Refining a minibinder against a Sel1 repeat protein

The target was a Sel1 repeat family protein from Alphaproteobacteria, possibly a single domain of it: MIDSSAYIDALAEAQSTTREDARVISLLEQACEEGDDRATYALAQCSRYGSFGYPLDTQKAHNLTKTLENSNIAEAIFNLARDYDIGHCVRADPKKAFALYMSAALLGDAESCAQVAQYFNRGEIVPLNRKIAKAWKARSKCDEKLIAPPYRRWLS

The starting design was a minibinder of 90 residues: MDVEVIQVLVDERVDAAKVVLKVNGKSEVNIPLQGNMVFIELDGRSWLGDLDEPVEVKSDEFTVRIRKDGDKLIIKVDDEEKIVSLKENN

This is the structural model for those sequences.
């Protein structure tokens, strides 16, 4: 995993009371070019919300998030799963959404655990199983900080 | 043939796991599991399989065969075999 110093600098600048938005973006772009997945996710979120003066572009946010499909950035994988679940920026694909929710859930993403539970309560993509659904619902309420990678969130 | 296990996630509380292989530094094979159910993703394609029996999936370049033996997942990519534990390391 690439650990860019530019990402650390971007995070510090973003949290500064005297922050310069352009510097945050420039540092994130540098770290992303260096291959730091945290920076790729940060830029995806900046595109999604128009943060730090970055142009709001939900298709770009989806495309950047898609490159993180097999990363350790659990929240990115959750966002991607949701895009496939509802057909946002991509044709809906519940089978792919379920696989992505499973991936994010195993990385400790609580919302993804709840979504996996819902799939087992519906029984459409996977056989209906209320016992498994209950287990995943309980899992969604646990604090999983010890098993989650340190890189799963931008600005948390 | 170069097969690397690049991710293994296990959660025994929910009887679930995920294994990711990198094949020839290029193709990624995603193998999330719930009990004996496996949700294989390879080259933009998705399969739901049941490891009560070995599961085979083919790409244009290689064949992946998966079987479960107790607490181990045995994954074969053509002639290369990887064995992954489905138990948490405690």
């Amino acid at each position: 995993m690439i650990d860019s110093s530019a990402y650390i600098d971007a995070l510090a600048e973003a949290q500064s009371t005297t922050r310069e938005d352009a510097r945050v973006i420039s540092l994130l772009e540098q770290a992303c070019e260096e291959g730091d997945d945290r920076a790729t996710y940060a830029l995806a979120q900046c595109s999604r919300y128009g943060s730090f003066g970055y142009p709001l572009d939900t298709q770009k946010a989806h495309n950047l998030t898609k490159t993180l499909e097999n990363s350790n950035i659990a929240e990115a994988i959750f966002n991607l799963a949701r895009d496939y679940d509802i057909g946002h920026c991509v044709r809906a694909d519940p089978k792919k959404a379920f696989a992505l929710y499973m991936s994010a859930a195993l990385l400790g993403d609580a919302e993804s655990c709840a979504q996996v539970a819902q799939y087992f309560n519906r029984g459409e993509i996977v056989p209906l199983n209320r016992k498994i659904a209950k287990a995943w619902k309980a899992r969604s309420k646990c604090d999983e900080k010890l098993i989650a990678p340190p890189y799963r969130r931008w600005l948390s | 043939m170069d097969v690397e296990v690049i991710q293994v996630l296990v959660d025994e509380r929910v009887d679930a796991a995920k294994v990711v292989l990198k094949v020839n530094g290029k193709s990624e094979v995603n193998i999330p599991l719930q009990g004996n159910m496996v949700f294989i993703e390879l080259d933009g394609r998705s399969w739901l399989g049941d490891l009560d029996e070995p599961v085979e999936v083919k790409s244009d370049e290689f064949t992946v065969r998966i079987r479960k033996d107790g607490d181990k997942l045995i994954i074969k990519v053509d002639d290369e075999e990887k064995i992954v534990s489905l138990k948490e390391n405690n």

The site on the target combined a helical stretch from Lys95 to Leu107, a hydrophobic patch around Phe120, Val126 and Pro127, a helix carrying Trp136 and Arg139, and a loop around Asn70. The binder faced it with its strands and a loop. Every structure and binding effect described here was computed, and none was measured. Each candidate was built on the incumbent, the best design up to that point, and compared with it.

P32R + Q34D + F39H ranked far worse than the starting design. On the binder's third strand, Arg32 gained hydrogen bonds to the target's Ala99 backbone and Ser103, and Asp34 kept the contacts of the glutamine. On the fourth strand, however, His39 touched Ala99 instead of the target's Phe98 and Val126, and binder Met37 left Pro127. The lost hydrophobic packing may have outweighed the new bonds, though no single replacement could be blamed.

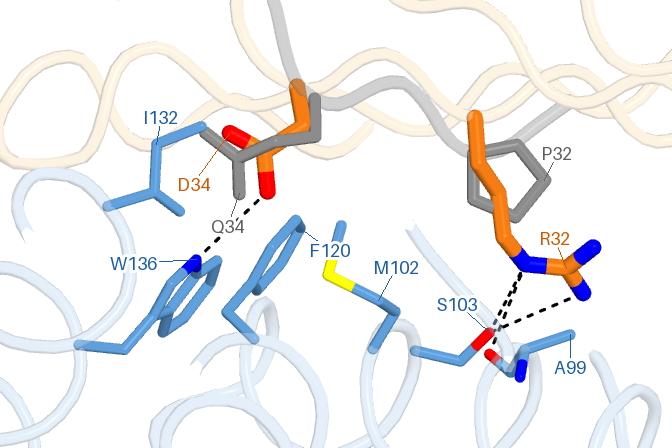
Q34D and P32R near target Ala99, Ser103 and Trp136, with old side chains in gray, new ones in orange and target residues in blue. Only one of the repeated predictions is pictured each time, with dashes for its possible hydrogen bonds; only those that persist from model to model count as bonds in the text.

A17V + K18R + M37Y ranked worse. On the second strand, Val17 only grazed target Leu106, as alanine had, while Arg18 kept the bond to Ser103 and added one to the Glu69 backbone. Tyr37 held target Pro127 but lost Phe120. Some packing was gained elsewhere, but binder Gln34 left Ile132 and Phe39 left Val126, suggesting a looser fit on the hydrophobic patch.

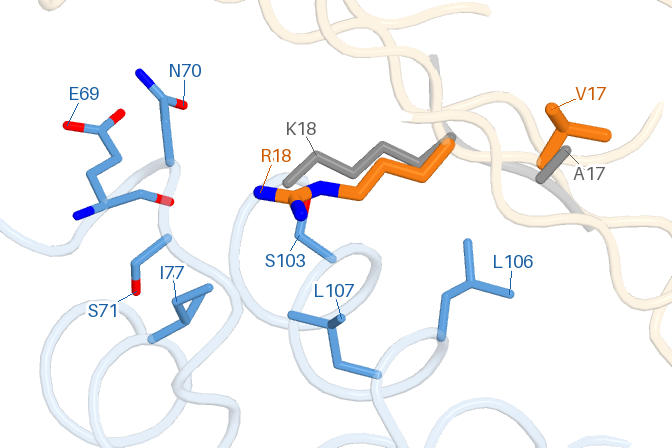
K18R and A17V beside target Glu69, Ser103 and Leu106.

V14W, on its own, ranked far worse. Valine in this binder loop had rested against the target's Ala135, Trp136 and Arg139. Tryptophan made a hydrogen bond to the Ala135 backbone but lost Trp136, so its broad, rigid ring probably could not settle against the helix.

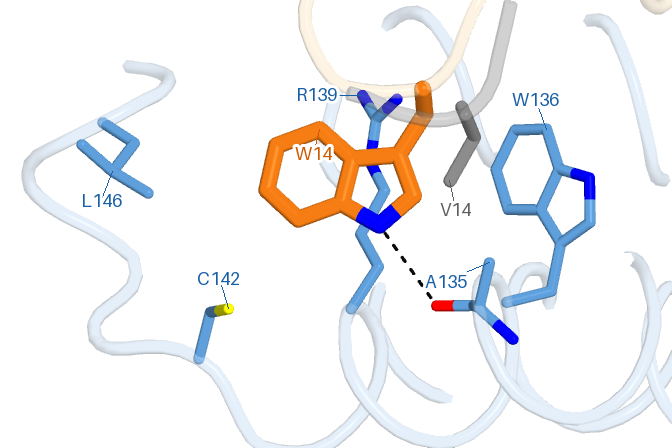
V14W beside target Ala135, Trp136 and Arg139.

With Q7L + Q34W, the candidate ranked far worse and could not be placed reliably on the target. Gln7, on the binder's first strand, had hydrogen bonded to target Asn72, while Gln34 had bonded to Trp136 and lain against Phe120 and Ile132. Both amides were gone, but without a dependable structure the cause stayed open.

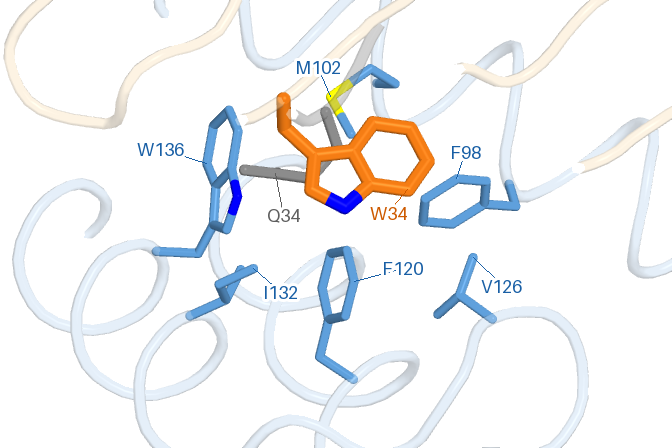
Q34W near target Phe120, Ile132 and Trp136.

The single replacement Q7D ranked worse. The bond to target Asn72 disappeared, and the aspartate found no lasting partner. Being shorter than glutamine and unable to donate a side-chain hydrogen bond, it seemed poorly suited to reaching this loop.

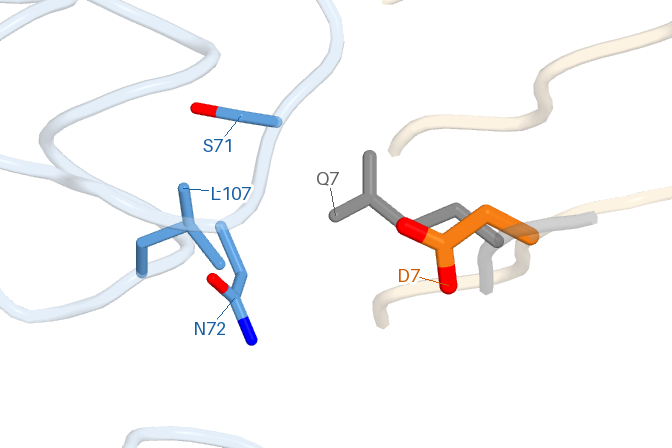
Q7D near target Ser71, Asn72 and Leu107.

L9M + K18L + Q34M ranked far worse, with no trustworthy binding mode. Binder Leu9 had covered the target's Leu106 and Leu107, Lys18 had bonded to Ser103, and Gln34 to Trp136. Leucine and methionine were poor substitutes for those hydrogen-bonding groups, which may have mattered, but the three effects could not be separated.

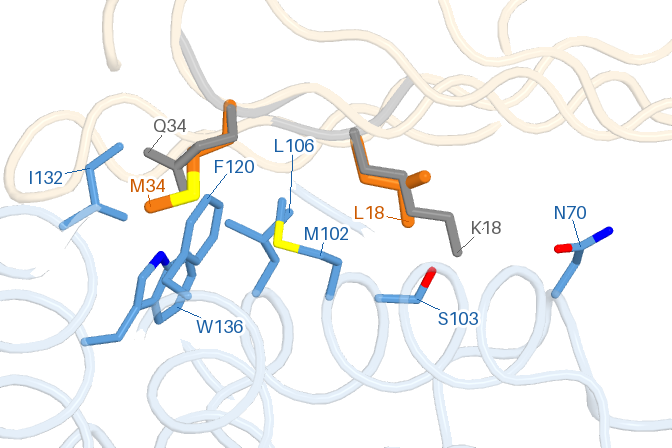
Q34M and K18L, laid onto the earlier design's pose, near target Ser103, Phe120 and Trp136.

Next came L9H, which ranked worse. On the first strand, histidine kept target Leu107 but let go of Leu106. Binder Glu41 and Ser46 picked up contacts with target Lys96 and Lys95, apparently too little to make up for leaving half of the leucine pair uncovered.

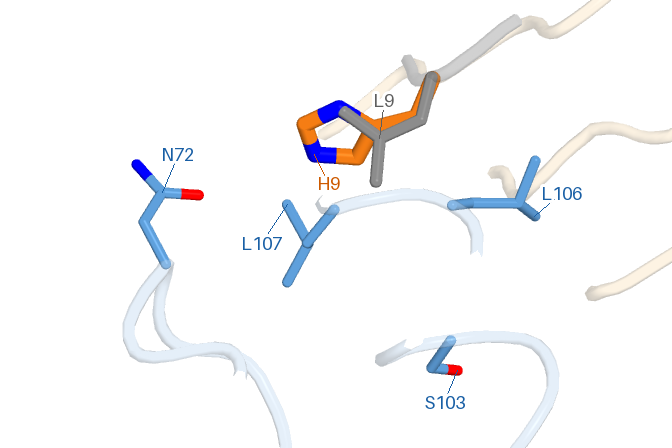
L9H beside target Ser103, Leu106 and Leu107.

The pair A16V + Q34E ranked far worse and left the binder's position uncertain. Both original residues had met target Trp136, Ala16 by packing from the second strand and Gln34 through a hydrogen bond. Extra bulk at the first or a charge near hydrophobic residues at the second could have been responsible.

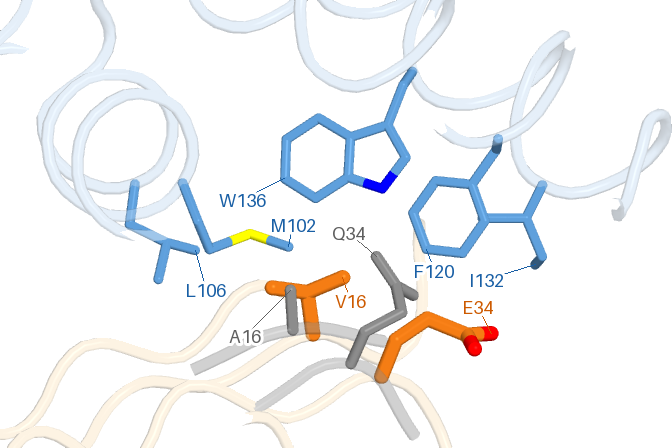
Q34E and A16V around target Trp136, with Leu106, Phe120 and Ile132.

L9S ranked worse. Where leucine had nestled against the target's Leu106 and Leu107, the small serine hardly reached either. Together with the histidine result, this suggested that binder position 9 needed to span both.

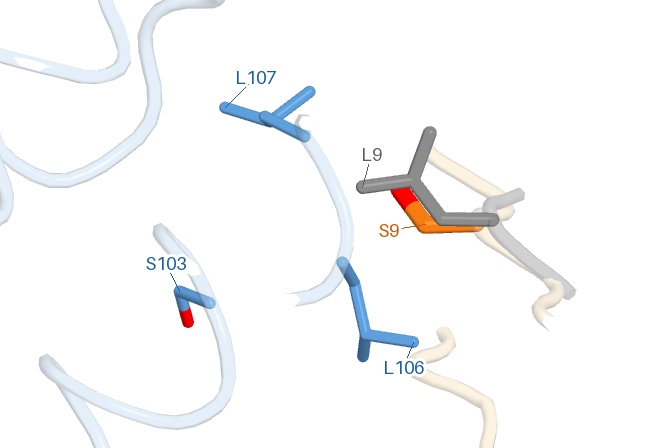
L9S near target Ser103, Leu106 and Leu107.

N30R left the ranking about the same. On the third strand, arginine kept the asparagine's hydrogen bond to target Asn70 and added packing and a salt bridge with Glu69. It also brought its positive charge close to target Lys96, so attraction and repulsion may have cancelled. The starting design remained the incumbent.

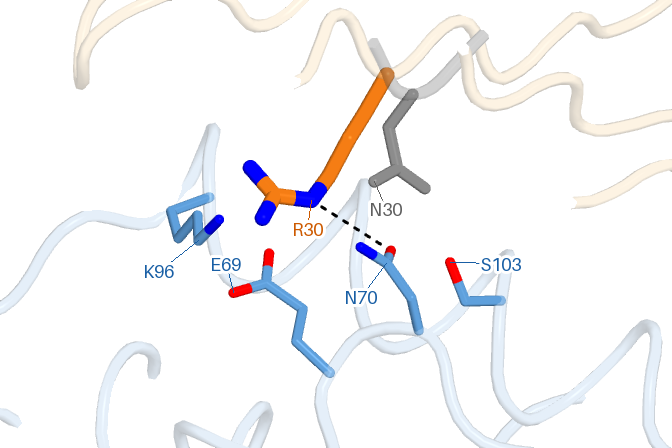
N30R among target Glu69, Asn70 and Lys96.

L48F ranked better and became the incumbent. Leucine on the fifth strand had only brushed target Ile125, whereas phenylalanine lay against Lys95, Phe98 and Ile125. The larger ring plausibly filled spare room along this hydrophobic surface. Binder Glu41 also gained packing on target Lys96 and no longer sat near the like charge of Glu69.

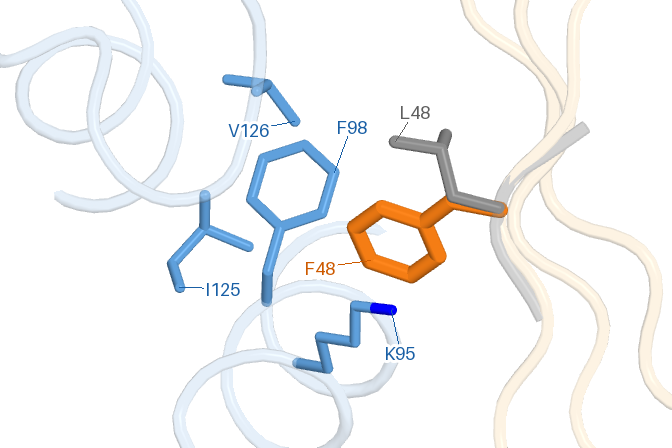
L48F beside target Lys95, Phe98 and Ile125.

L9F + V14F ranked far worse than this new incumbent, and no reliable complex emerged. Aromatic rings had replaced the aliphatic residues facing the target's leucine pair and its Trp136 helix. Crowding would fit the earlier tryptophan result at binder position 14, although neither phenylalanine was tested alone.

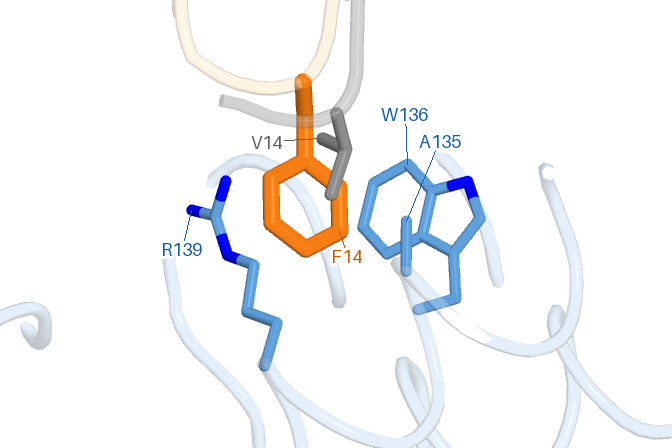
V14F near target Ala135, Trp136 and Arg139.

A17Y + Q34S ranked worse. Even tyrosine at binder position 17 scarcely met target Leu106. Ser34 touched Met102 but gave up Phe120, Ile132 and the bond to Trp136, while binder Phe48 slipped off Phe98 amid other rearrangements. Shortening residue 34 looked the likelier cause, but it was not isolated.

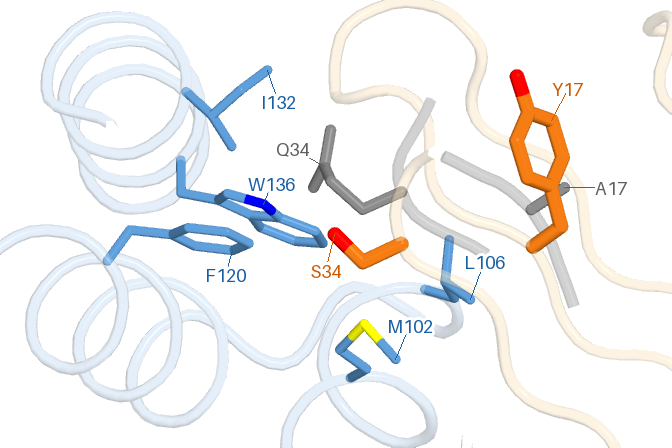
Q34S and A17Y near target Met102, Leu106, Phe120 and Trp136.

P32V + E41L ranked better, and both replacements were carried forward. Binder Pro32 had made only glancing contact with the target helix, but valine, a residue well suited to strands, packed against Phe98 and Met102. On the fourth strand, Leu41 gave up glutamate's salt bridge with target Lys96 and its contact with Ala99, and lay along Lys95 and Lys96, whose long carbon chains offer nonpolar surface. Binder Lys18 also gained a bond to the Ala99 backbone, although Val14 left Ala135 and Met37 left Pro127. Better hydrophobic contact was a reasonable explanation for the pair as a whole.

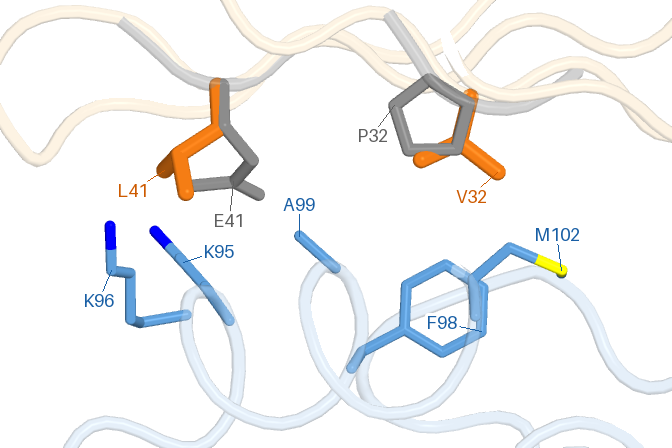
E41L and P32V, with the old binder laid onto the new pose, beside target Lys95, Lys96, Phe98 and Met102.

Q7H + K18W + S46Q ranked far worse. In the incumbent, binder Gln7 bonded to the target's Asn70 backbone, Lys18 to the Ala99 backbone and Ser103, and Ser46, on the fifth strand, to Lys95. All these bonds vanished: His7 had no steady partner, Trp18 merely rested on Ser103, and Gln46 hardly reached Lys95. The binder shifted and Val32 lost target Phe98, perhaps because several polar anchors went at once.

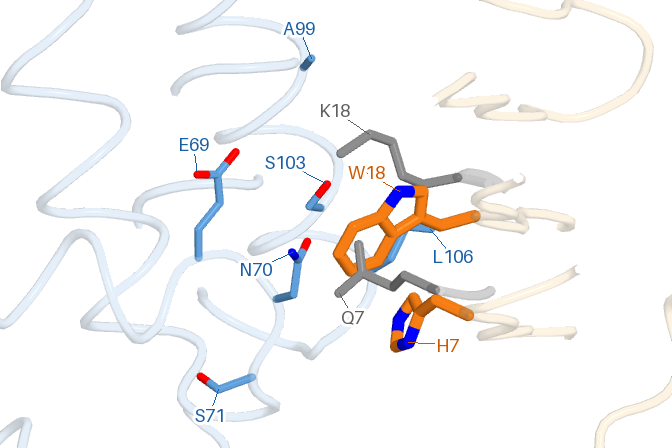
K18W and Q7H near target Asn70, Ala99 and Ser103.

V14M + F39Y + F48L ranked better and took over as the incumbent. Flexible Met14 regained target Ala135 while keeping Trp136 and Arg139. Tyr39 held Phe98 and Ile125, added Val126, and turned a packing contact with Lys95 into a hydrogen bond to its backbone, presumably through the new hydroxyl. Binder Phe48 had by then been packing only on Pro127, and the restored leucine met both Val126 and Pro127. The best residue at 48 may therefore have depended on its neighbors, though the gain belonged to all three replacements together.

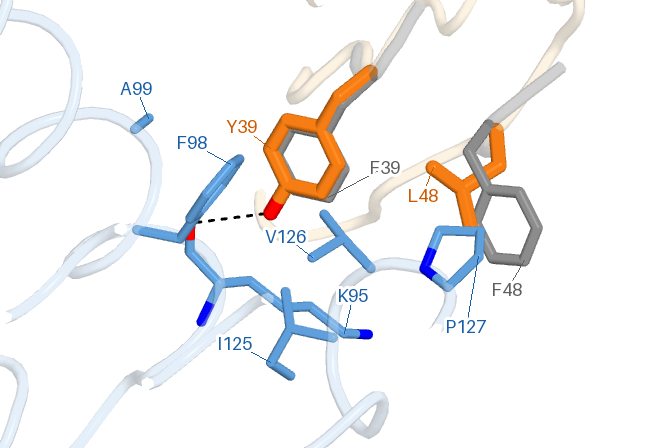
F39Y and F48L beside target Lys95, Phe98, Val126 and Pro127.

A17I ranked about the same and was not kept. Like alanine, valine and tyrosine before it, isoleucine only skimmed target Leu106, so this position seemed to contribute little directly. Binder Met37 regained Pro127 without evident benefit.

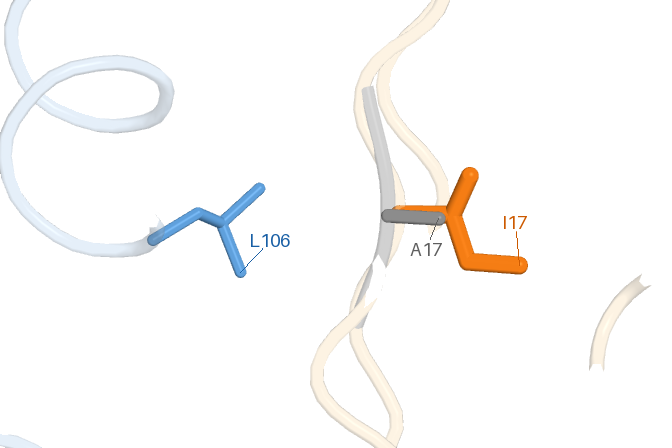
A17I near target Leu106.

L9Q + K18F also ranked level with the incumbent, which stayed in place. Binder Gln9 preserved the packing on target Ser103, Leu106 and Leu107 and added a hydrogen bond to Ser103. Phe18 lay against Ala99 and Ser103 but lost the lysine's bonds, and binder Gln7 lost its bond to the Asn70 backbone. Gains and losses may have balanced, and a polar residue proved tolerable at position 9 in this pairing, where it still covered both leucines.

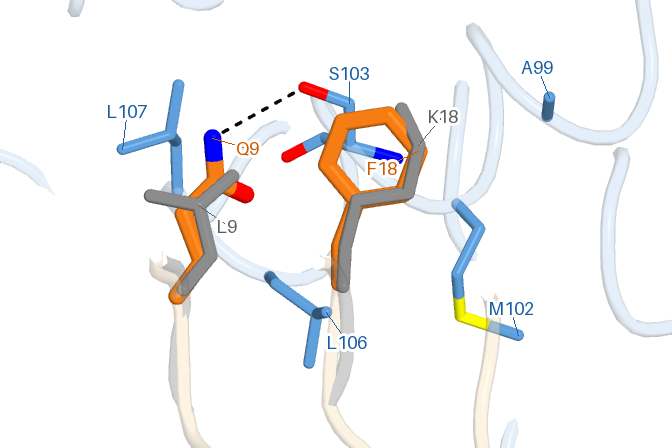
L9Q and K18F beside target Ala99, Ser103, Leu106 and Leu107.

The best design overall came from the V14M + F39Y + F48L candidate. With position 48 back to leucine, it differed from the start by V14M + P32V + F39Y + E41L. It ranked far better than the start and had a confidently predicted interface.

Its sequence was: MDVEVIQVLVDERMDAAKVVLKVNGKSEVNIVLQGNMVYILLDGRSWLGDLDEPVEVKSDEFTVRIRKDGDKLIIKVDDEEKIVSLKENN

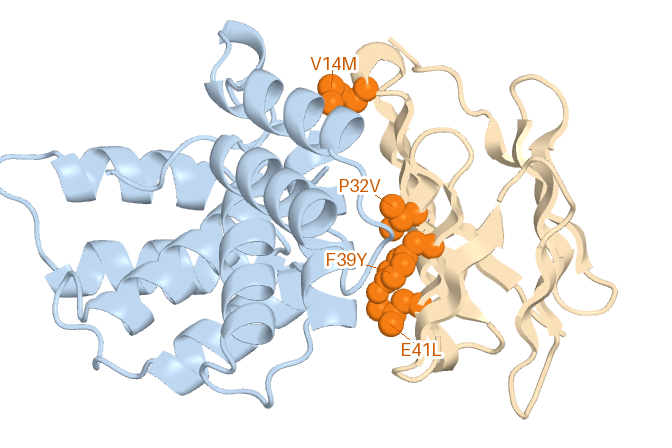
The whole final complex, with the target in pale blue, the binder in pale orange and side chains differing from the start as orange spheres.

What the predictions favored was close hydrophobic packing, supported by a few well-placed hydrogen bonds. Binder Val32, Met37, Tyr39 and Leu48 covered the target surface formed by Phe98, Met102, Phe120 and Ile125 to Pro127. Tyr39 also bonded to the Lys95 backbone, and nonpolar Leu41 lay along Lys95 and Lys96. Binder position 9 was best served by a side chain spanning target Leu106 and Leu107, and position 14 by a nonaromatic one such as valine or methionine against Trp136, near the salt bridge from binder Asp11 to Arg139.

Among the binder's polar residues, the predictions favored keeping Gln7 for the target's Asn70 loop and Gln34 for Trp136. Every candidate that changed Gln34 ranked worse, though always with other replacements present. Lys18 supplied bonds to target Ala99 and Ser103 but could be exchanged when Gln9 bonded to Ser103 instead. The choices to avoid were aspartate at binder position 7, serine or histidine at 9, and bulky rings at 14, while enlarging residue 17 or adding a salt bridge at 30 brought no predicted gain.